# Mutating a minibinder against a Rothia glycoside hydrolase

The target is a putative glycoside hydrolase from Rothia.

Target sequence: TDENFLYGLAGFWVFGGGAFTGISATHHDAYDEIPHAPELSYDLGDPVGGIIAQKTAQTRAFTRGWAALNTGSKDVTVTVPSHLVDAANRPVPSSFTLRAHQGVVYRRKT

Starting binder: QRYADKKYIELLYNSLVEMMTSKADEIDEKYEGDNEKRFEAREKLYYYFFYLSKDGLVISIDGIELIIKVKQ

The two are predicted to dock like this:
Amino acid sequence: TDENFLYGLAGFWVFGGGAFTGISATHHDAYDEIPHAPELSYDLGDPVGGIIAQKTAQTRAFTRGWAALNTGSKDVTVTVPSHLVDAANRPVPSSFTLRAHQGVVYRRKT
Amino acid sequence: QRYADKKYIELLYNSLVEMMTSKADEIDEKYEGDNEKRFEAREKLYYYFFYLSKDGLVISIDGIELIIKVKQ
């Protein structure tokens, strides 16, 4: 589902620092649908700093965005930088509850 | 090109295993008594897979690969 995809994508940005998402054909010819996650197309730019932990939530800021994932089994309230929007272009609040095994990828408002 | 410390790759890998285990358990609970839906849901779950290699972590999701290279 999109939730599981976003967890992996957030991990890619937070732990890997981004760069370029590798896209290759795995053989799902009968299942050619692309995941429904607009965040896949985001380019968050370069890391601004290292990984910042807020309890089990691992977060990372970038020049054009921010990503976070909760590697624990309990929900965590996370503090979020300003000027971020979600995939629906709605402002991200300055804090929110990041659920167990949830990942998010947010971009700066352009 | 970005590289991750091995400890972060292992942390993410273990977290992915925990997430997948939790999702499989949720599927089994949700579709108790409906084997057809349970098998269908588990099949979809396993289109999400990942593996460690000497060069890092690959996460494959329905034909999309995310590659995190380990710092050498």

All structures and changes in binding described here are computed predictions, not measurements.

## 1. R2S, Y48V and G63S

The binder's Arg2, in the N-terminal loop, forms a salt bridge with target Asp46 and hydrogen bonds to the backbone of Gly17 and Gly45. Binder Tyr48, on strand 3, bonds to the target backbone at Asn4 and Gly8, while the binder's loop residue Gly63 bonds to target Thr26.

This variant is predicted to bind worse than the starting design, which remains the running best. No reliable complex emerges. Removing the arginine's charge and the tyrosine's hydroxyl could both hurt, but their effects cannot be separated.

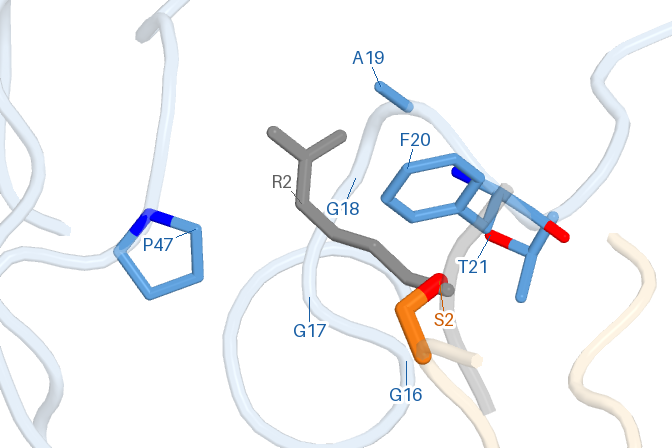
R2S near target Gly17 and Pro47, with the old side chain gray, the new one orange and target residues blue. These views use one predicted model apiece and draw its polar contacts as dashes; the text goes by what most predictions agree on, which may be fewer bonds.

## 2. E65Y and I68Y

Both positions lie on binder strand 5, where Glu65 pairs backbone to backbone with target Gly22 and Ile68 rests against target Phe12 and Gly16.

The modeled complex suggests that these mutations loosen binding relative to the running best, so they are dropped. The binder's placement is uncertain; perhaps a tyrosine ring fits poorly in the space that isoleucine fills.

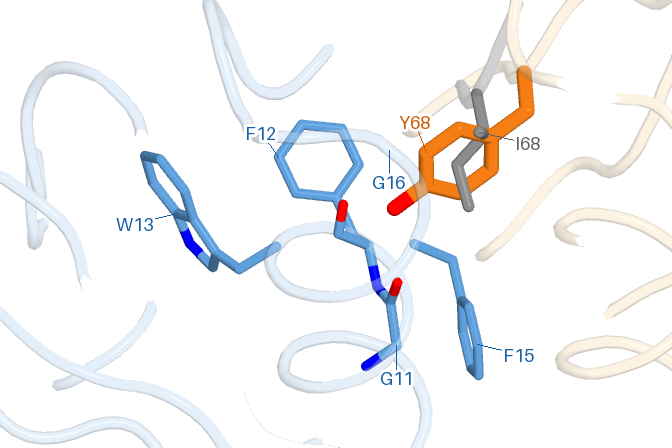
I68Y, laid onto the earlier design's pose, beside target Phe12 and Gly16.

## 3. S60I and I64E

Binder Ser60, on strand 4, has no lasting contact with the target. Ile64, on strand 5, sits among target Ile23, Pro35 and Leu40.

The predicted effect is weaker binding, and the starting design stays. Without a dependable pose, I can only infer that a carboxylate is costly among these nonpolar side chains, and S60I may contribute too.

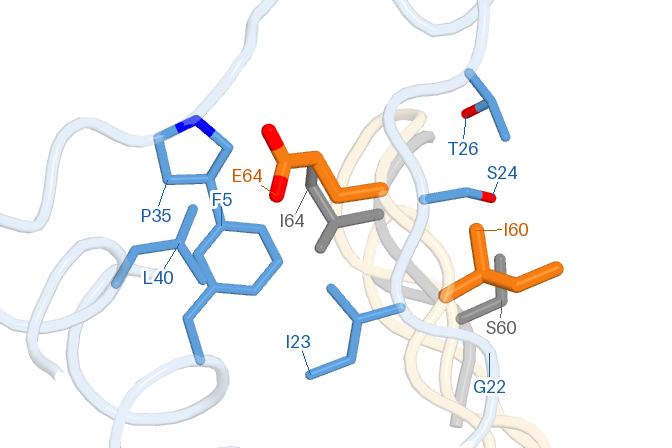
I64E and S60I with target Ile23, Pro35 and Leu40.

## 4. M19K and I68T

Met19, on binder helix 1, lies against target Asn4, Tyr7 and His101, and binder Ile68 touches target Phe12 and Gly16.

The pair is expected to make a looser binder than the running best and is discarded. The model settles on no clear arrangement. Both mutations put polar groups where nonpolar side chains were packed, a plausible cost at either site.

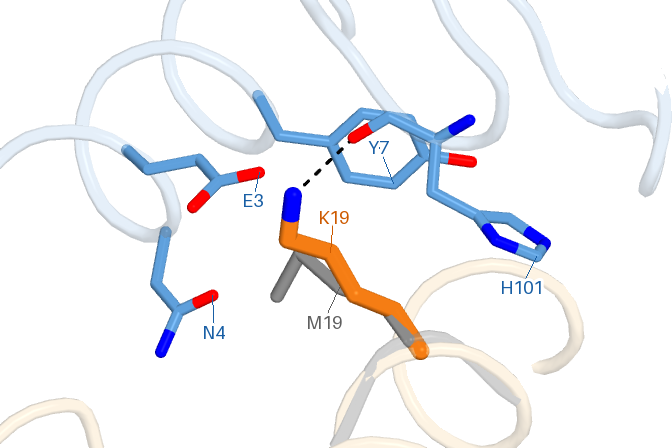
M19K beside target Asn4, Tyr7 and His101.

## 5. Y8N and Y47R

Binder Tyr8, on helix 1, contacts target Phe15 and Ile51. Binder Tyr47, on strand 3, leans on target Tyr31.

This variant is predicted to bind better and becomes the running best. Asn8 retains the Phe15 contact, and Arg47 forms a salt bridge with target Glu33. Binder Lys23 also gains a hydrogen bond to target Asn4, while Arg2 loses its bond to target Gly17. The new charge pair may outweigh the lost aromatic packing, though neither mutation is tested alone.

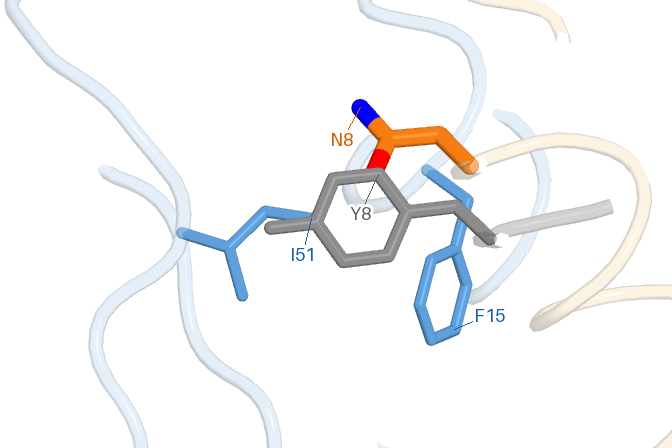
Y8N with target Phe15 and Ile51.

## 6. S22K and D62N

Ser22, on binder helix 1, only grazes target His101. Asp62, in the binder loop preceding strand 5, rests on target Pro35.

The modeled complex suggests that the pair loosens binding, so the running best is unchanged. Yet Lys22 now lies against His101, Asn62 adds a hydrogen bond to the backbone of target Glu33, and binder Ser15 bonds to target Tyr7. These added contacts do not explain the loss.

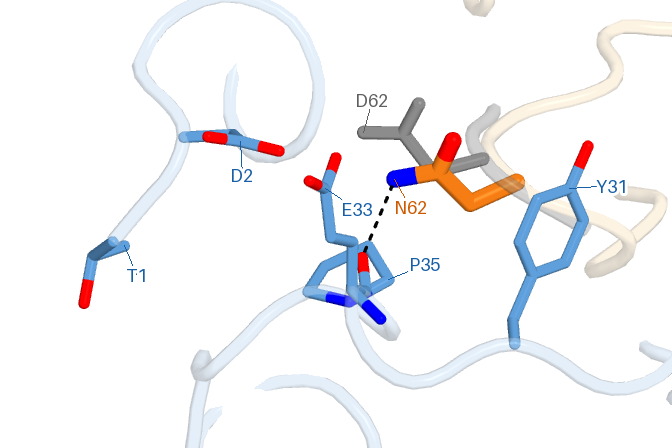
D62N near target Glu33 and Pro35.

## 7. L12F and D62N

Binder Leu12, on helix 1, touches Gly11 and Phe15 of a target helix, and binder Asp62 again starts against target Pro35.

Binding is expected to get stronger, and both mutations are carried forward. The binder's new Phe12 keeps the leucine's partners and also reaches target Gly8 and Leu69. Asn62 hydrogen bonds to target His27 and the Glu33 backbone. Glycines leave a shallow hollow on a helix, which a broad ring may cover better than leucine. Since D62N also appears in the preceding loss, L12F is the tempting explanation, but it is not isolated.

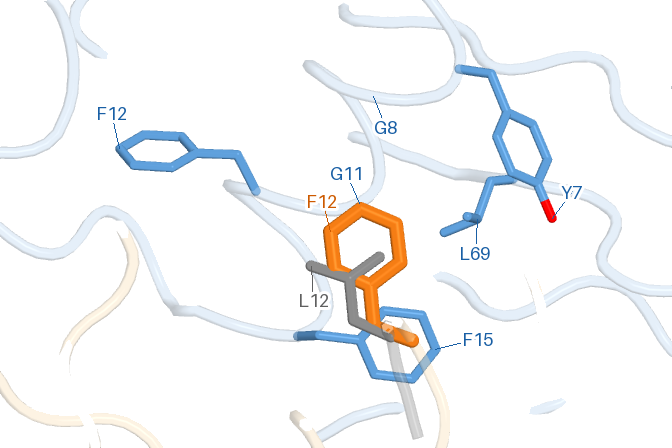
L12F among target Gly8, Gly11, Phe15 and Leu69.

## 8. R47N, I64K and E65T

In the current model, binder Arg47 no longer holds a steady contact. Binder Ile64 touches target Phe5, Ala25, His27 and Leu40, and Glu65 pairs with the backbone of target Ser24.

These mutations are predicted to make the binder looser and are not kept. Asn47 finds no partner, Lys64 retains Phe5 and Leu40, and Thr65 loses the backbone pairing and merely brushes target Gly22. A less securely seated strand 5 may be responsible.

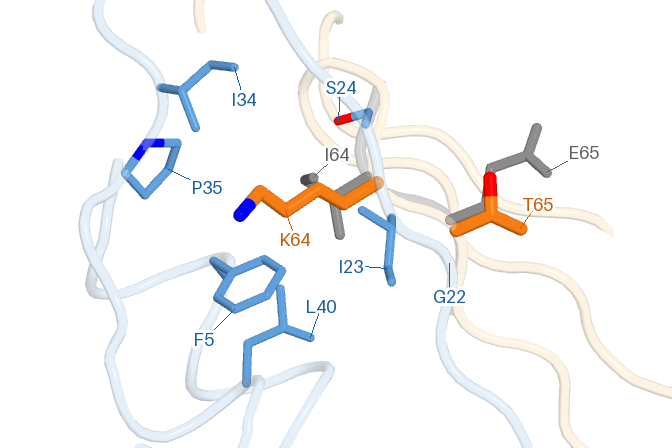
I64K and E65T with target Phe5, Gly22, Ser24 and Leu40.

## 9. Y46R and L66I

Tyr46, on binder strand 3, makes no persistent target contact. Binder Leu66, on strand 5, nestles among target Gly8, Leu9, Phe12 and Ile23.

The variant is expected to bind worse, leaving the running best in place. Arg46 is also unengaged, while Ile66 exchanges target Gly8 and Ile23 for Phe5 and Phe20. Branching closer to the backbone may alter the packing, but the surroundings remain nonpolar and offer no clear cause for the loss.

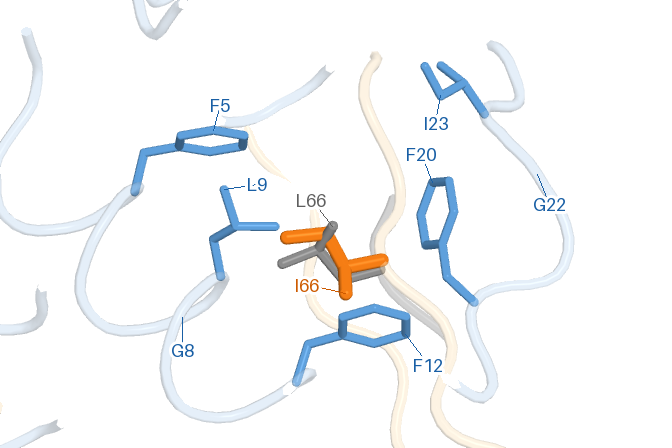
L66I among target Phe5, Leu9, Phe12 and Phe20.

## 10. E65T and L66I

These neighbors have different jobs on binder strand 5: Glu65 pairs with target Ser24, and Leu66 contacts target Gly8, Leu9, Phe12 and Ile23.

The modeled complex suggests essentially unchanged binding, and the running best stands. Thr65 preserves the Ser24 bond, which needs only backbone atoms. Ile66 keeps target Phe12 and Ile23, while binder Ile68 loses target Gly16. Both new residues favor strands, which may offset the reduced packing.

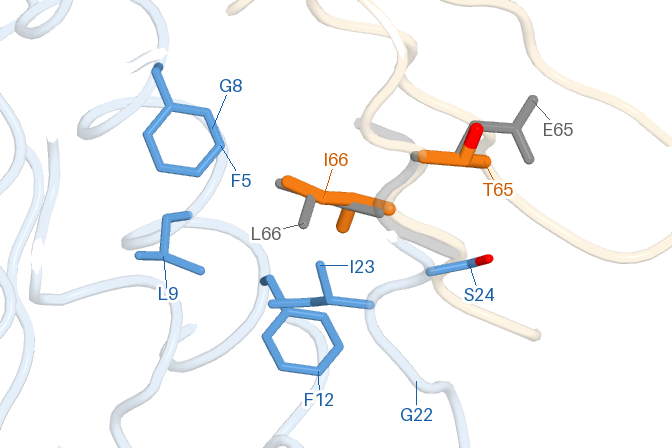
L66I and E65T beside target Phe12, Ile23 and Ser24.

## 11. Y46R and I64K

Binder Tyr46 has no regular partner, whereas binder Ile64 sits against target Phe5, Ala25, His27 and Leu40.

The computed effect is much weaker binding, and the pair is rejected. The binder shifts, with Lys64 leaving that patch for a salt bridge to target Asp29, and Arg46 remains free. Binder Phe12 loses target Leu69, and binder Ser15 and Tyr48 lose hydrogen bonds to target Tyr7 and Gly8, respectively. In this combination, the new salt bridge seems to come at the expense of fit elsewhere.

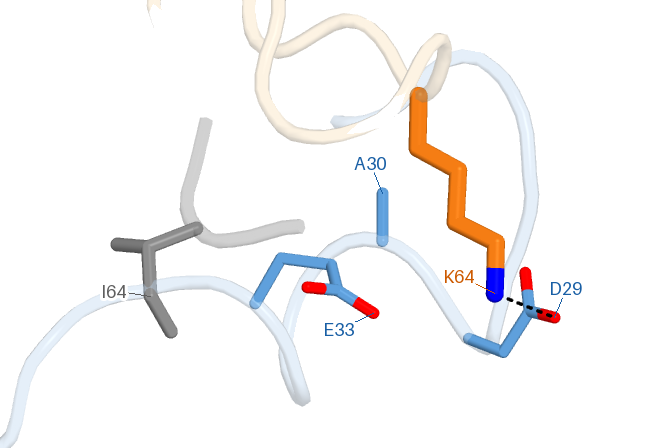
I64K near target Asp29 and Ala30, with the old binder laid onto the new pose.

## 12. G63Y and I68S

Binder Gly63, just before strand 5, pairs with the backbone of target Thr26. Further along, Ile68 contacts target Phe12 and Gly16.

These mutations are expected to make a far looser binder, and neither is retained. The binder adopts a different pose in which neither new residue holds a contact. The loop may need glycine's conformational freedom, and serine cannot supply isoleucine's nonpolar bulk, so both ends of the strand could be affected.

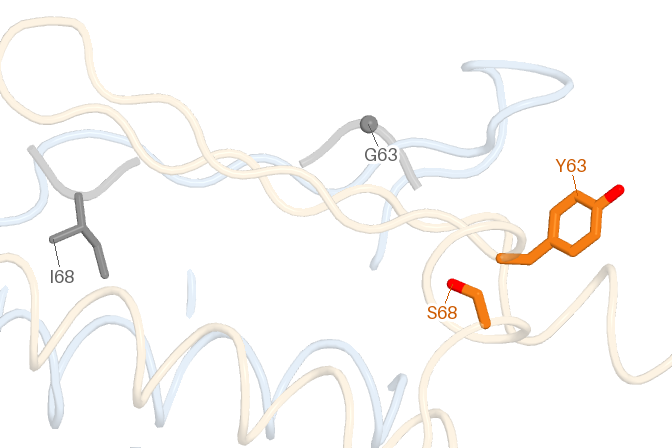
G63Y and I68S, with the old binder laid onto the new pose and no target residue near enough to draw.

## 13. F12Y and N62D

Binder Phe12 covers target Gly8, Gly11, Phe15 and Leu69. Binder Asn62, here returned to aspartate, bonds to target His27 and Glu33.

This variant is predicted to bind worse and is set aside. Tyr12 hydrogen bonds to the backbone of target Gly8 and Phe12 but loses Leu69. Asp62 trades its hydrogen bonds for contact with target Ile34 and Pro35. Burying a hydroxyl may cost more than its bonds repay, and aspartate lacks asparagine's side-chain donor; either could matter.

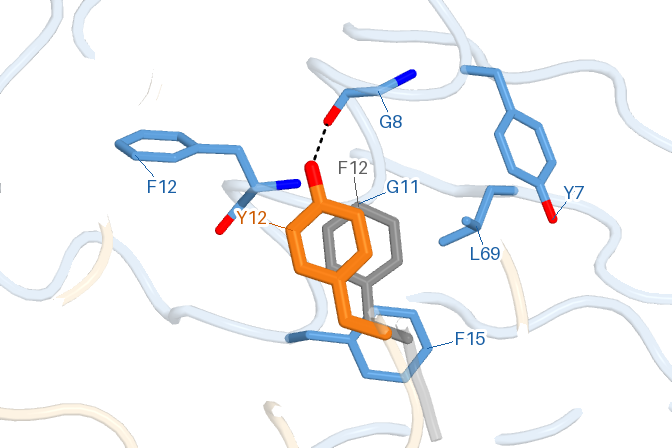
F12Y with target Gly8, Phe12, Phe15 and Leu69.

## 14. Y46R and I61L

Binder Tyr46 does not steadily engage the target, while Ile61, on binder strand 4, touches target Phe5.

The modeled complex suggests tighter binding, making this the running best. Leu61 reaches target Gly8 as well as Phe5, and Arg46 still has no partner. Binder Tyr48 gives up its bonds to the target backbone at Asn4 and Gly8, bonding instead to Asp2 and touching Phe5. Leucine's shape may suit this helix better, although an indirect contribution from Arg46 remains possible.

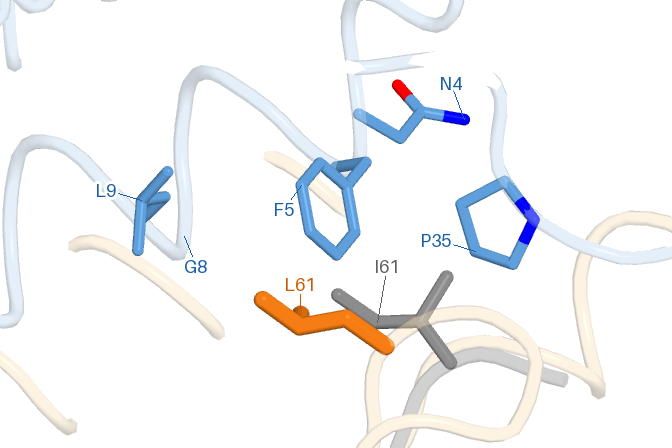
I61L beside target Phe5 and Gly8.

## 15. L45G, I64K and L66I

Leu45, in a binder loop, just skims target Asn4. Binder Ile64 now contacts target Phe5, Ala25, Pro35 and Leu40, and Leu66 contacts target Leu9, Phe12 and Ile23.

The predicted effect is stronger binding, and all three mutations join the running best. Gly45 makes no stable contact, Lys64 keeps only target Phe5, and Ile66 keeps target Phe12 and Ile23. The gains appear on binder helix 1, where Leu11 meets target Phe15, and Met19 and Lys23 engage target Asn4. Glycine may let the binder settle differently, but the sparser contacts at the mutated sites do not explain the improvement.

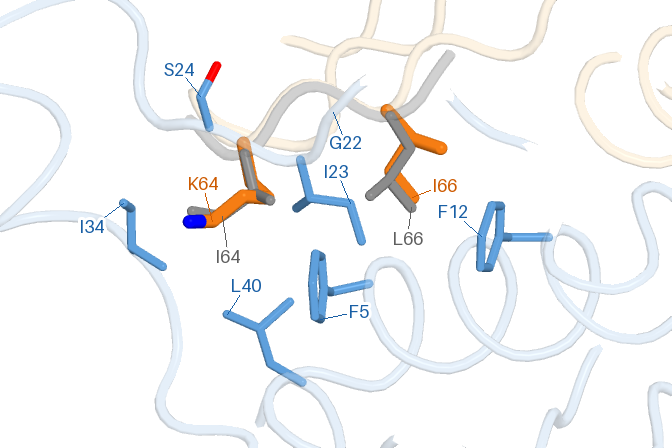
I64K and L66I with target Phe5, Phe12 and Ile23.

## 16. K64M and K69F

Both lysines belong to binder strand 5, with Lys64 against target Phe5 and Lys69 against target Thr21.

The pair is expected to make the binder much looser, so the lysines stay. Met64 moves to target Ile34, Pro35 and Leu40, and Phe69 scarcely reaches target Phe20. Binder Leu11 loses target Phe15, and binder Lys23 and Glu43 lose hydrogen bonds to target Asn4. Those more distant losses may outweigh the methionine's new packing.

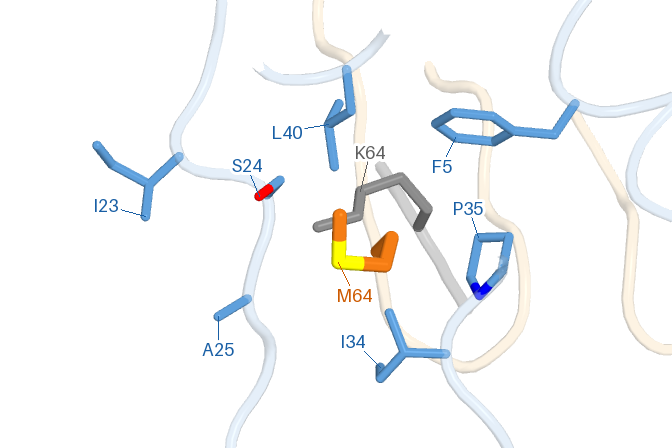
K64M near target Phe5, Ile34, Pro35 and Leu40.

## 17. E65Q and I66V

Binder Glu65 pairs with the backbone of target Ser24 and touches Thr26, while binder Ile66 rests on target Phe12 and Ile23.

The variant is predicted to bind worse and is not adopted. Gln65 keeps the pairing but loses Thr26, Val66 keeps both partners, and binder Arg46 picks up target Thr1. The smaller valine may fill its site less fully, though the lost charge or contact at position 65 could also count.

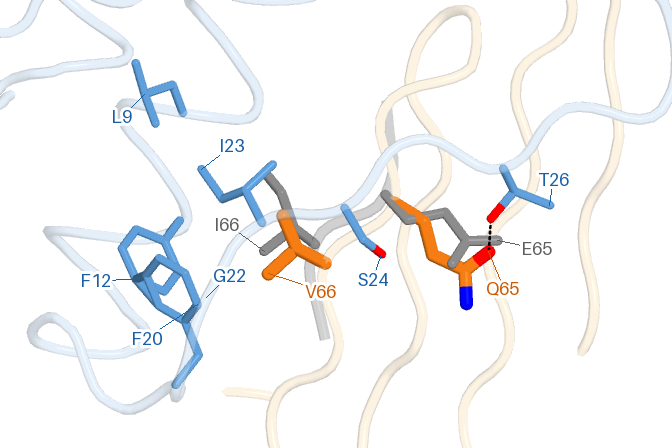
I66V and E65Q with target Phe12, Ile23, Ser24 and Thr26.

## The final design and what the target wants

The overall best is variant 15, which carries Y8N, L12F, L45G, Y46R, Y47R, I61L, D62N, I64K and L66I. Its interface is modeled with confidence, and it is predicted to bind far better than the start.

Final binder: QRYADKKNIELFYNSLVEMMTSKADEIDEKYEGDNEKRFEAREKGRRYFFYLSKDGLVISLNGKEIIIKVKQ

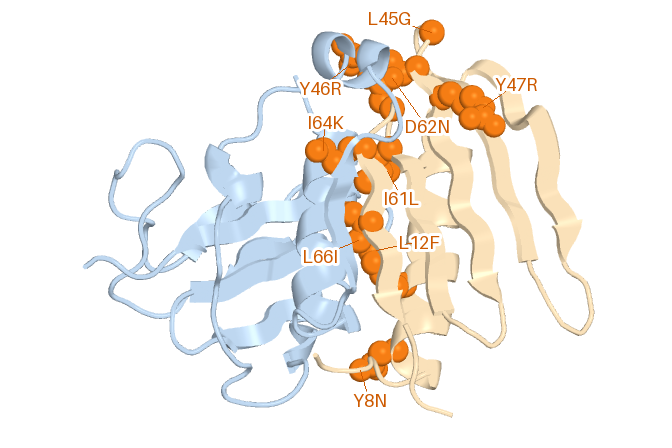
The final complex, with the target pale blue, the binder pale orange and side chains that differ from the start as orange spheres.

The predictions favor a largely nonpolar binder helix against the target's N-terminal helix. Phenylalanine at binder position 12 covers target Gly8 and Gly11, supported by Leu11 on target Phe15 and by Leu16 and Met19 on target Tyr7. Polar side chains secure the margins: binder Lys23, Glu43 and Tyr48 bond to target Asn4, Ser22 bonds to target His101, and Arg2 pairs with target Asp46.

They also favor a strand whose backbone, at binder positions 65 and 67, pairs with target Ser24, Thr21 and Gly22. Aliphatic side chains pack alongside, with binder Leu61 on target Phe5 and binder Ile66 and Ile68 on target Phe12. Position 64 depends on context, since lysine appears there in both predicted losses and a gain, and a more hydrophobic residue is no guarantee.

Because mutations always come in groups, the cautions are tentative. The predictions argue against replacing binder Gly63 or Ile68, shortening Arg2 or Tyr48, charging position 19, adding a hydroxyl to the ring at 12, or shrinking 66 to valine. They also disfavor gaining a local contact at the cost of the helix packing and hydrogen bonds elsewhere.